The binder in this study covers a stretch of β-sheet on the addiction module toxin RelE from Bacteroidota, along with a neighbouring loop, the C-terminal tail and the edge of one helix. It is a 63-residue minibinder made of two helices.

Target sequence: MARQIIWTERAQKERIKILTFWNIHNKSNRYSVGLNKLIVEALELISKYPLIGKPTEIHNVRVKVLKNYHLIYEITPRHIVVLSLWDCRQKPRML

Starting binder sequence: MSPSEATLRKLEAKIRRLQRELAAAEADDDADDDEIDRLRRELSLAWSLYQVMLDRIAAFDSQ

Modelled complex:
Amino acid sequence: MARQIIWTERAQKERIKILTFWNIHNKSNRYSVGLNKLIVEALELISKYPLIGKPTEIHNVRVKVLKNYHLIYEITPRHIVVLSLWDCRQKPRML
Amino acid sequence: MSPSEATLRKLEAKIRRLQRELAAAEADDDADDDEIDRLRRELSLAWSLYQVMLDRIAAFDSQ
Repeated sequence: MARQIIWTERAQKERIKILTFWNIHNKSNRYSVGLNKLIVEALELISKYPLIGKPTEIHNVRVKVLKNYHLIYEITPRHIVVLSLWDCRQKPRML
Repeated sequence: MSPSEATLRKLEAKIRRLQRELAAAEADDDADDDEIDRLRRELSLAWSLYQVMLDRIAAFDSQ
């Protein structure tokens, strides 16, 4: 049985922010609809084959590269928990 | 130190190292653009994982 997908509050806010940015930037929904479809398709595959993402420093947390984004997820016994959707080119703040 | 704190420290150290390497590469006229792009992607991933760990530690502490 494929694991169900859960989005954390952080990941959901990040997804909305990304899709909204592209709608405003392009004055069109075309790119964001395509990007969301790719996200959904990737998560459907991950729900069936959770180990296809690359491992990370965090136990049971993997990353899948999707265009310019890192899709970061945790594998639990019953769920794939989407932890973050992050632009690979966004500069982090200084530590 | 707890496993979560150890992971956080490991990610923090990685971020600081990558920031230094990226700064050095960006200052070097001979630097390879592909290496700079690689460093930027690695730093971005390390940062996002660091944020995930902060969220987990904050959630645990609020129990």

On the target, I58, V63, I72, L83 and W86 form a largely hydrophobic surface, bordered by the charged R10, E57 and E74. The tail adds P92, R93, M94 and L95. The binder's second helix lies across this surface, while its first helix reaches target E57, I58 and the end of the tail.

All structures and binding outcomes described here come from computation, and none has been measured. Each round mutates the working design, the best so far, and is compared with it.

## Round 1: R41I

Binder R41, on the second helix, only grazes target H70 and C88. Replacing it with isoleucine leaves predicted affinity about the same. I41 brushes the same residues just as lightly, which suggests that the arginine's charge contributes little here. The starting sequence remains the working design.

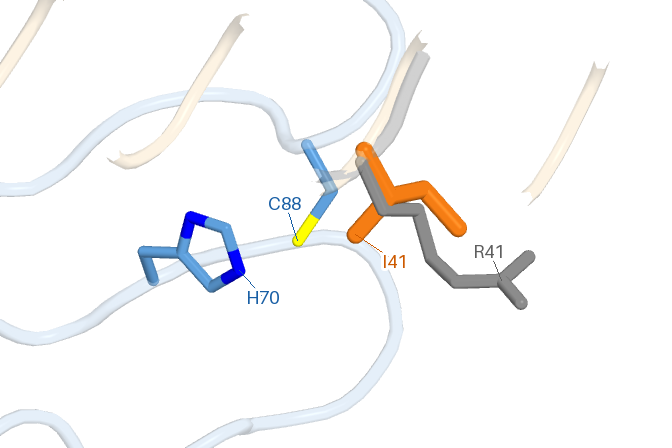
R41I beside target H70 and C88, with the old side chain in gray, the new one in orange and target residues in blue. The close-ups each come from a single predicted structure, whose polar contacts are dashed; a bond that most other predictions lack is treated as absent in the text.

## Round 2: E12A

Binder E12 sits on the first helix and rests against target L95. With alanine in its place, binding is predicted to be essentially unchanged. A12 hardly reaches L95, while binder Q19 gains a hydrogen bond to the backbone of target R93. The lost contact may be minor, or the new bond may offset it. E12 stays.

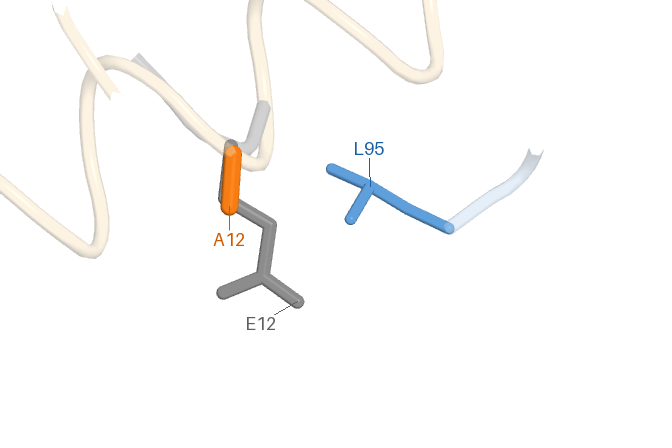
E12A beside target L95.

## Round 3: R41S

Binder R41, at the fringe of target H70 and C88, now becomes serine. Predicted affinity holds about level. S41 forms a hydrogen bond to target H70, but such a bond may gain little if it merely replaces one to water. Charged, hydrophobic and small polar side chains all appear acceptable here, and the working design is unchanged.

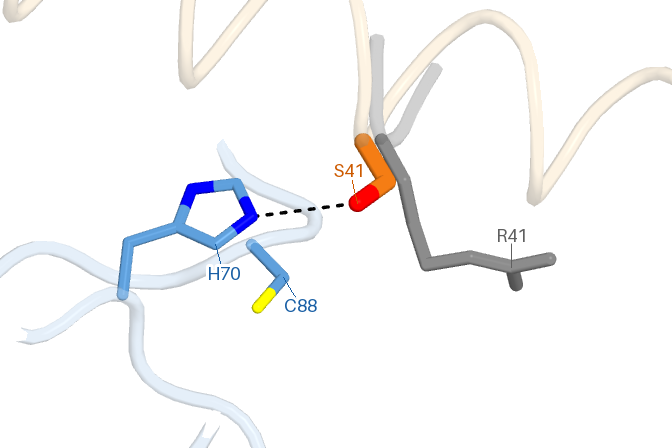
R41S beside target H70 and C88.

## Round 4: K14H/V52K/R56W

Binder K14 forms a salt bridge with target E57, V52 sits against target I58 and L83, and R56 pairs with target E74. Mutating them together is predicted to weaken binding greatly. No reliable bound arrangement emerges, so the new contacts cannot be described. Forcing a lysine against hydrophobic residues could be costly, as could losing the salt bridges, but this round cannot separate those effects. The set is discarded.

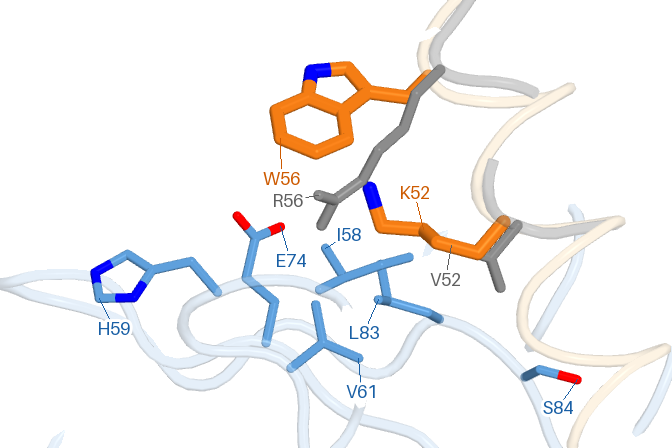
V52K and R56W among target I58, H59, V61, E74, L83 and S84.

## Round 5: T7R/L43W/L49F

Binder T7 touches target I58, L43 lies on target P92, and L49 nestles among target T56, I58 and I72. The triple mutant is predicted to bind far worse, and its position on the target is too uncertain to interpret. Every replacement is larger than the original, so crowding is plausible, though its source is unclear. None is kept.

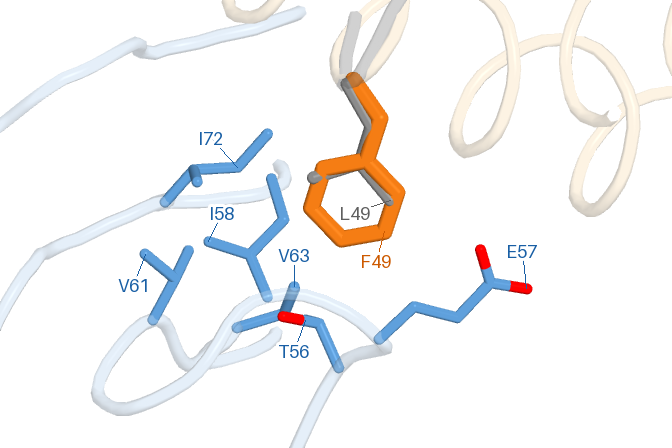
L49F among target T56, E57, I58, V61, V63 and I72.

## Round 6: S44L/W47F/D55Y

Binder S44 hydrogen-bonds to target W86 and the backbone of D87 and C88. Binder W47 lies against target W86 and the tail, and binder D55 forms a salt bridge with target R10. With all three mutated, predicted affinity falls sharply.

L44 contacts target W86, C88, Q90 and P92 without the serine's hydrogen bonds. F47 holds the tail but leaves W86, and Y55 scarcely meets R10. The lost polar interactions may explain the drop, although no single mutation can be blamed. The working design stands.

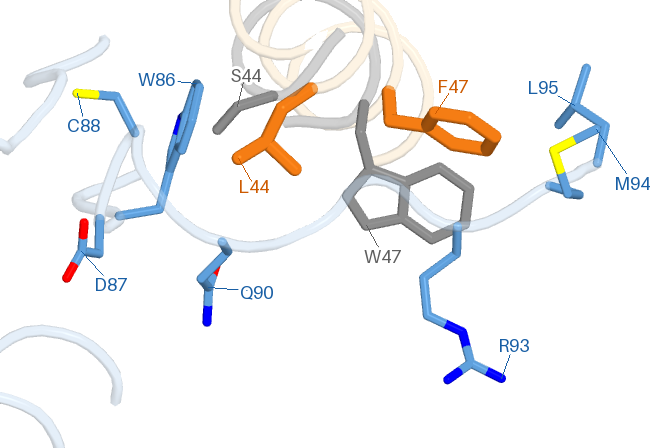
S44L and W47F near target W86, D87, C88, Q90 and R93 to L95.

## Round 7: L49F

Binder L49, which fits among target T56, I58 and I72, is mutated alone. Phenylalanine is predicted to weaken binding severely. F49 keeps T56 and I72 but trades I58 for V63, and binder K10 loses touch with target E57.

Both side chains are hydrophobic, so shape is the likely problem: a broad, rigid ring may not fit where a branched leucine does. This mutation could have been enough to cause the drop in round 5. L49 is retained.

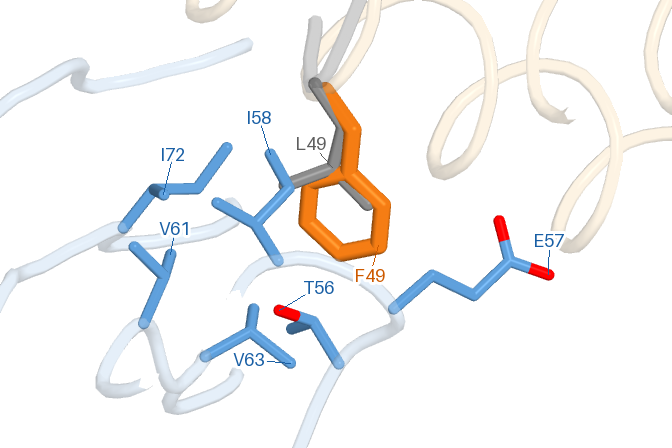
L49F with target T56, E57, I58, V61, V63 and I72 around it.

## Round 8: R16K/Q51A/D55L

Binder R16 grazes target L95, Q51 grazes target R10, and D55 makes its salt bridge with that same arginine. The combination is predicted to bind much worse.

K16 has no stable contact, A51 meets target M94, and L55 touches R10 but cannot pair with its charge. Binder E12, I15 and W47 all lose target L95. Either the missing salt bridge or the looser hold on the tail could be responsible, and the mutations are dropped.

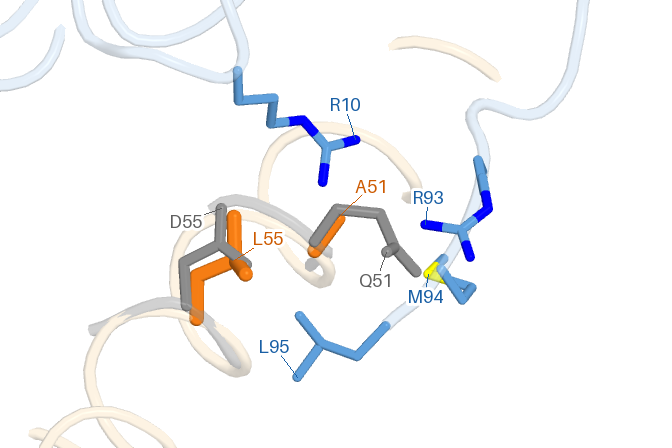
D55L and Q51A near target R10, R93, M94 and L95.

## Round 9: W47F

Binder W47 spans target W86, P92, R93 and L95. Changing it alone to phenylalanine is predicted to strengthen binding. F47 gives up W86 but adds M94, so it now lines the tail from P92 to L95. Binder Q51 settles against target R10, while binder S44 loses its hydrogen bond to target W86.

The smaller ring probably suits the contour of the tail better. This also points to the mutations at binder 44 and 55, or the combination, as the trouble in round 6. W47F enters the working design.

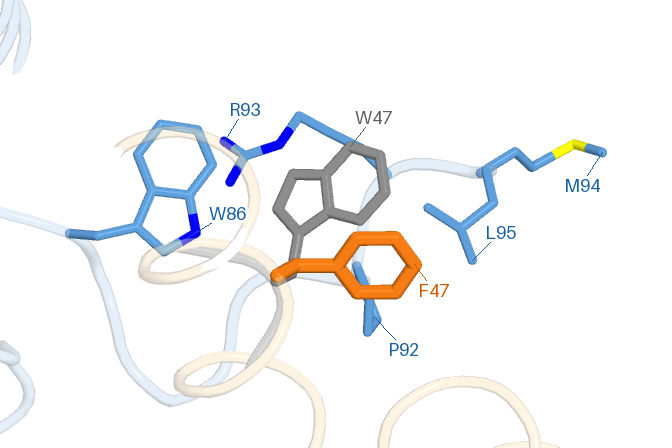
W47F against target W86 and P92 to L95.

## Round 10: Y50E

Binder Y50 leans on target L95, the last residue of the tail. With glutamate here, predicted affinity falls. E50 only skims target M94, and binder I15, L43 and F47 each lose a tail contact, although binder T7 gains one with target I58. A short, charged side chain is presumably a poor replacement for a ring beside a leucine. Y50 stays.

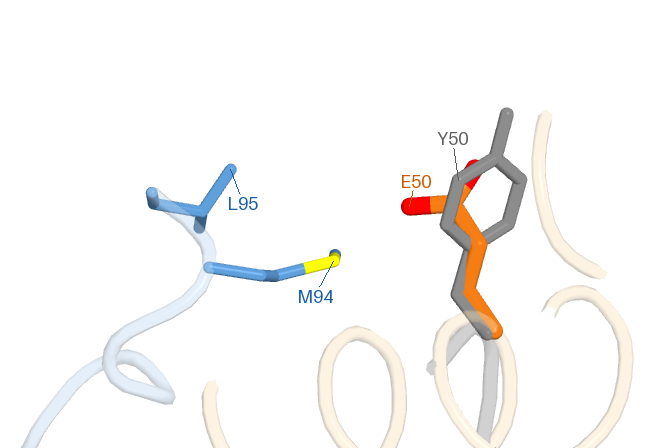
Y50E near target M94 and L95.

## Round 11: T7M/R56W/S62A

In the working design, binder T7 only just reaches target E57 and I58, R56 pairs with target E74, and S62 has no lasting contact. With these three mutations, predicted affinity rises.

M7 packs against target E57 and I58. W56 gives up the salt bridge and spreads over target I58, V61, E74 and L83, while A62 remains off the interface. Binder S44 now hydrogen-bonds to target R93 through its backbone, and binder S48 bonds to R93 too. Binder K10 and L11 release target E57, and binder S44 leaves target C88.

Broader hydrophobic coverage around I58 is a plausible cause, but the credit belongs to the set. Tryptophan can evidently be accommodated at binder 56, which round 4 could not reveal. All three mutations join W47F in the working design.

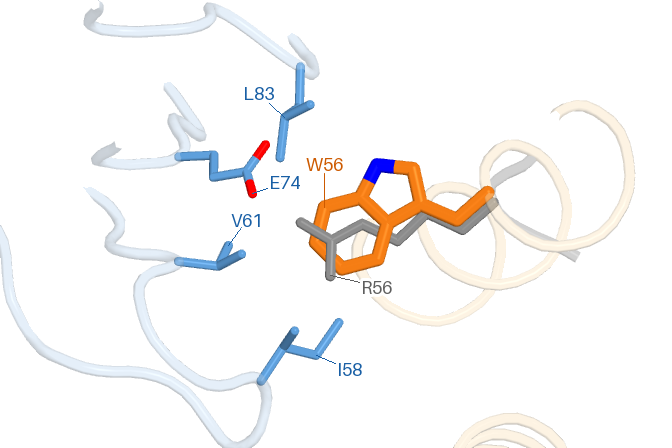
R56W over target I58, V61, E74 and L83.

## Round 12: F47Y

Binder F47 now rests on target R93, M94 and L95. Tyrosine, which adds only a hydroxyl, is predicted to bind worse. Y47 contacts target P92 and L95 instead, and the hydrogen bonds from binder S44 and S48 to target R93 disappear. Since tryptophan also trails phenylalanine, this site seems to prefer a compact ring with no polar group. F47 is kept.

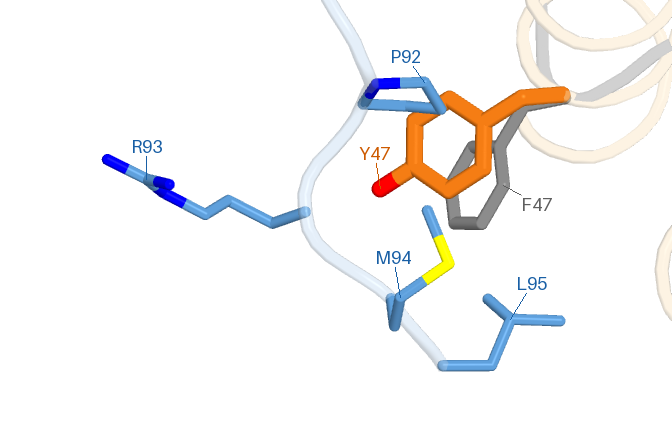
F47Y beside target P92 to L95.

## Round 13: L43W

Binder L43 lies against target P92. Enlarging it to tryptophan is predicted to weaken binding. W43 still touches P92, but binder F47 loses target M94 while gaining W86, and the hydrogen bonds to target R93 are lost. The bulky ring probably displaces the tail without finding a new partner. The leucine remains.

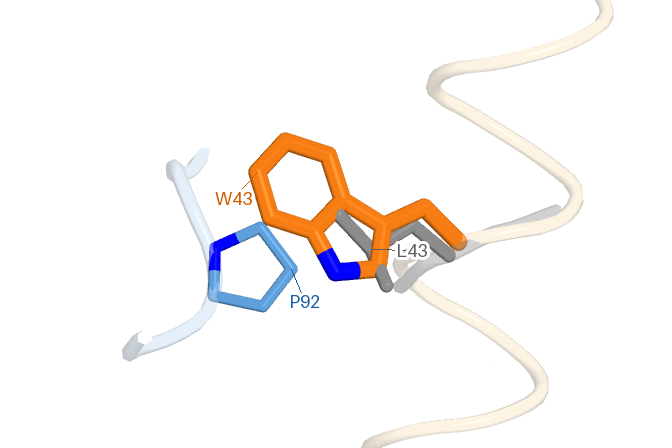
L43W against target P92.

## Round 14: S44G

Binder S44 uses its backbone to hydrogen-bond to target R93. When it becomes glycine, predicted affinity drops. G44 makes only glancing contact with target W86, and neither it nor binder S48 bonds to R93. A new salt bridge between binder E26 and target K91 does not make up the difference.

Glycine has the same backbone groups, but its flexibility may unsettle the helix that positions them. S44 is retained.

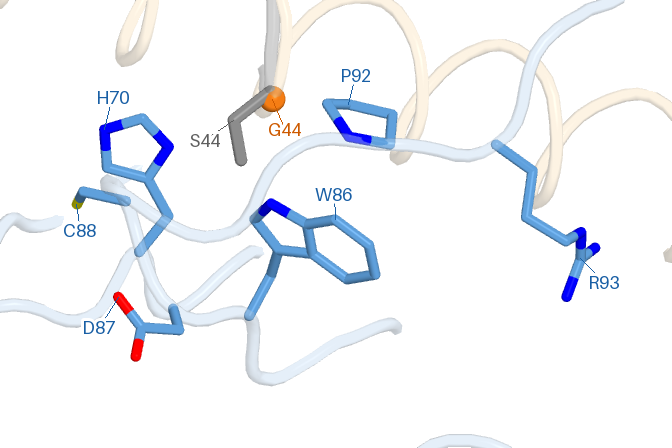
S44G near target H70, W86, D87, C88, P92 and R93.

## Round 15: M7E/R41A/L43A

Binder M7 covers target E57 and I58, R41 now rests on target C88, and L43 meets target P92. This variant is predicted to bind worse. E7 and A43 lose steady contact with the target, while A41 keeps C88 and adds a backbone-to-backbone hydrogen bond with it.

Given the earlier tolerance at binder 41, the lost packing at 7 and 43 is the likelier cause, and E7 may also be repelled by target E57. The set is not carried forward.

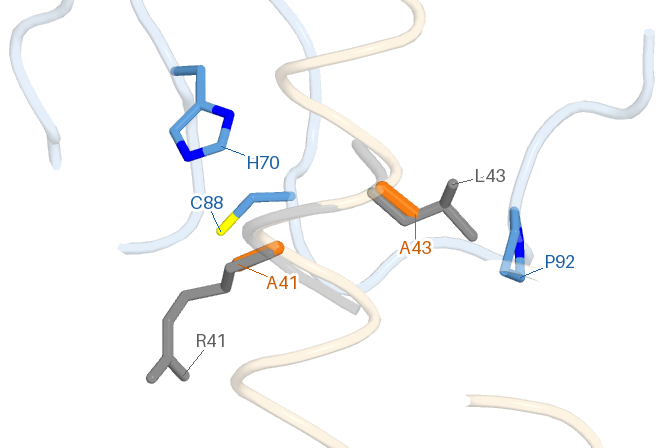
R41A and L43A near target H70, C88 and P92.

## Round 16: L45I/F47S/D55E

Binder L45 sits on target V63 and I72, F47 holds the tail, and D55 pairs with target R10. Together, the mutations are predicted to weaken binding substantially. I45 exchanges target I72 for H70, S47 barely reaches the tail, and E55 preserves the salt bridge. Binder S44 and S48 switch their hydrogen bonds from target R93 to H70.

Removing the ring at binder 47 is the leading suspect, though it is not tested alone. The working design is unchanged.

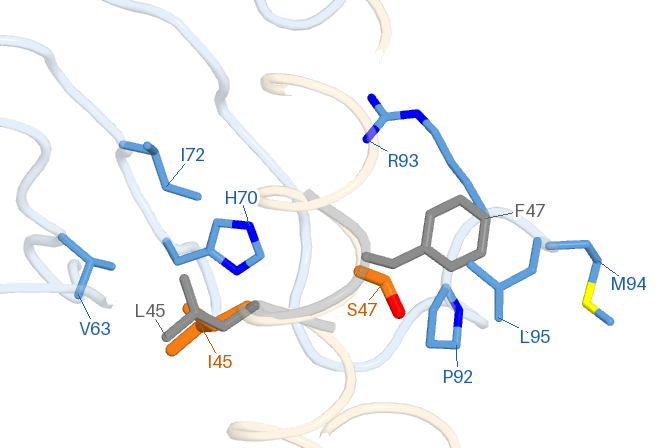
L45I and F47S near target V63, H70, I72 and P92 to L95.

## Round 17: M53Y

Binder M53 packs against target I58. With tyrosine there, predicted affinity falls steeply. Y53 still touches I58, so the local contacts do not explain the loss. Farther away, binder R16, S44 and F47 lose tail contacts as S44 returns to target W86 and C88. A rigid ring may shift the helix where flexible methionine adapts. M53 stays.

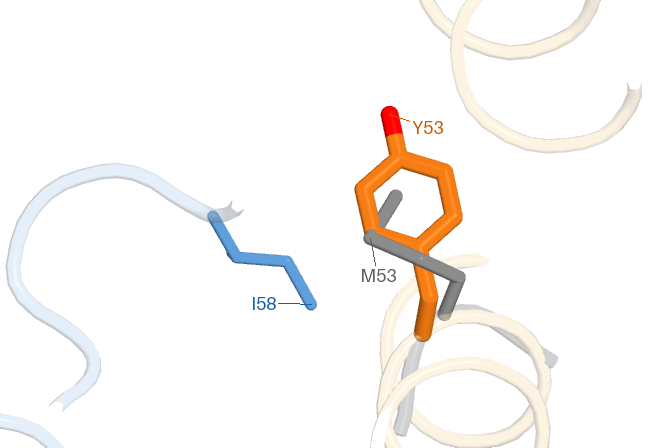
M53Y against target I58.

## Round 18: I15R/R41Q/M53E

Binder I15 contacts target L95, R41 contacts target C88, and M53 contacts target I58. The triple mutant is predicted to bind far worse. R15 finds no stable partner, Q41 grazes target H70 and C88, and E53 nearly loses I58. The first helix gains contact with target E57 but lets go of L95.

Putting charges at two hydrophobic contacts probably accounts for much of this, although their shares are unknown. None of the mutations is adopted.

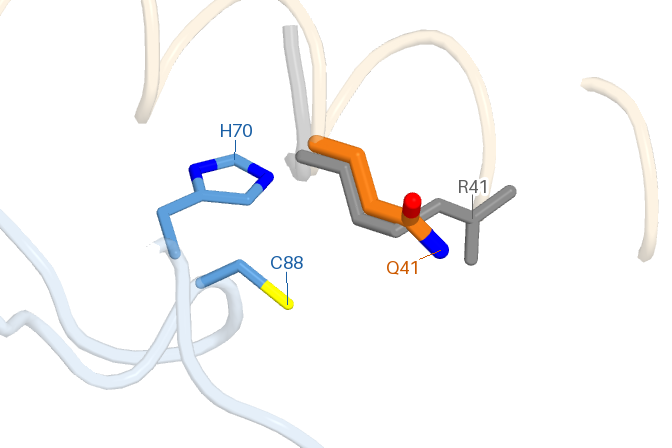
R41Q beside target H70 and C88.

## Round 19: Y50M

Binder Y50, which lies against target L95, becomes methionine. The mutant is predicted to bind much worse. M50 makes no consistent contact, binder E12 and R16 also lose L95, and binder R41 loses target C88.

Taken with Y50E, this suggests that the tyrosine ring supports the end of the tail in a way that hydrophobicity alone cannot. The contacts do not show why methionine costs more than glutamate. Y50 is kept.

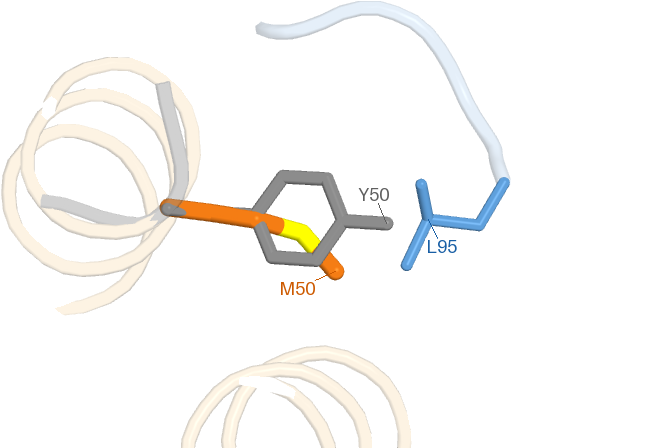
Y50M near target L95.

## The resulting design

The best design overall is the one from round 11, carrying T7M/W47F/R56W/S62A. It is predicted to bind better than the starting sequence, and its interface is modelled with confidence.

Final binder sequence: MSPSEAMLRKLEAKIRRLQRELAAAEADDDADDDEIDRLRRELSLAFSLYQVMLDWIAAFDAQ

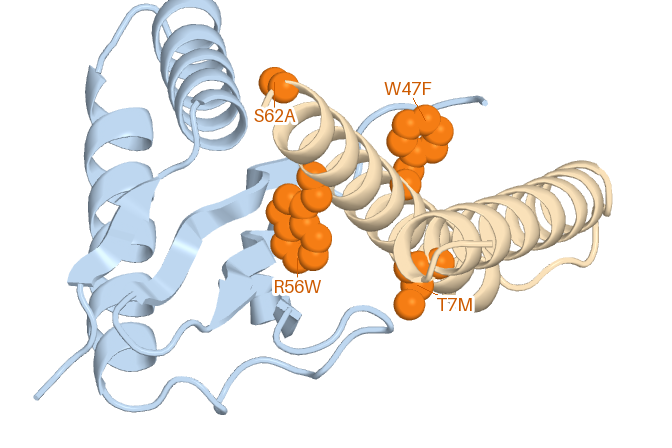
The final complex, with the target in pale blue, the binder in pale orange and side chains that differ from the start as orange spheres.

## What this target wants from a binder

The predictions favor well-fitted hydrophobic cover around target I58 and the adjacent sheet. Binder L45, L49, V52 and M53 provide it, extended by M7 and W56, whose benefit is seen only as part of a set. Leucine suits position 49 and methionine suits 53, while the aromatic replacements tried at both are predicted to be very costly.

At the target's tail, the predictions favor phenylalanine at binder 47, tyrosine at 50 and leucine at 43, with binder I15 helping to enclose target L95. Binder S44 and S48 add hydrogen bonds to target R93. Avoid tyrosine or tryptophan at 47, tryptophan at 43, glycine at 44, and glutamate or methionine at 50.

At the rim, the best design keeps salt bridges from binder K14 to target E57 and from binder D55 to target R10, though neither is tested in isolation. Binder positions 12 and 41 appear tolerant. Overall, the predictions favor side chains shaped to the sheet and the tail, with charges kept away from the hydrophobic contacts.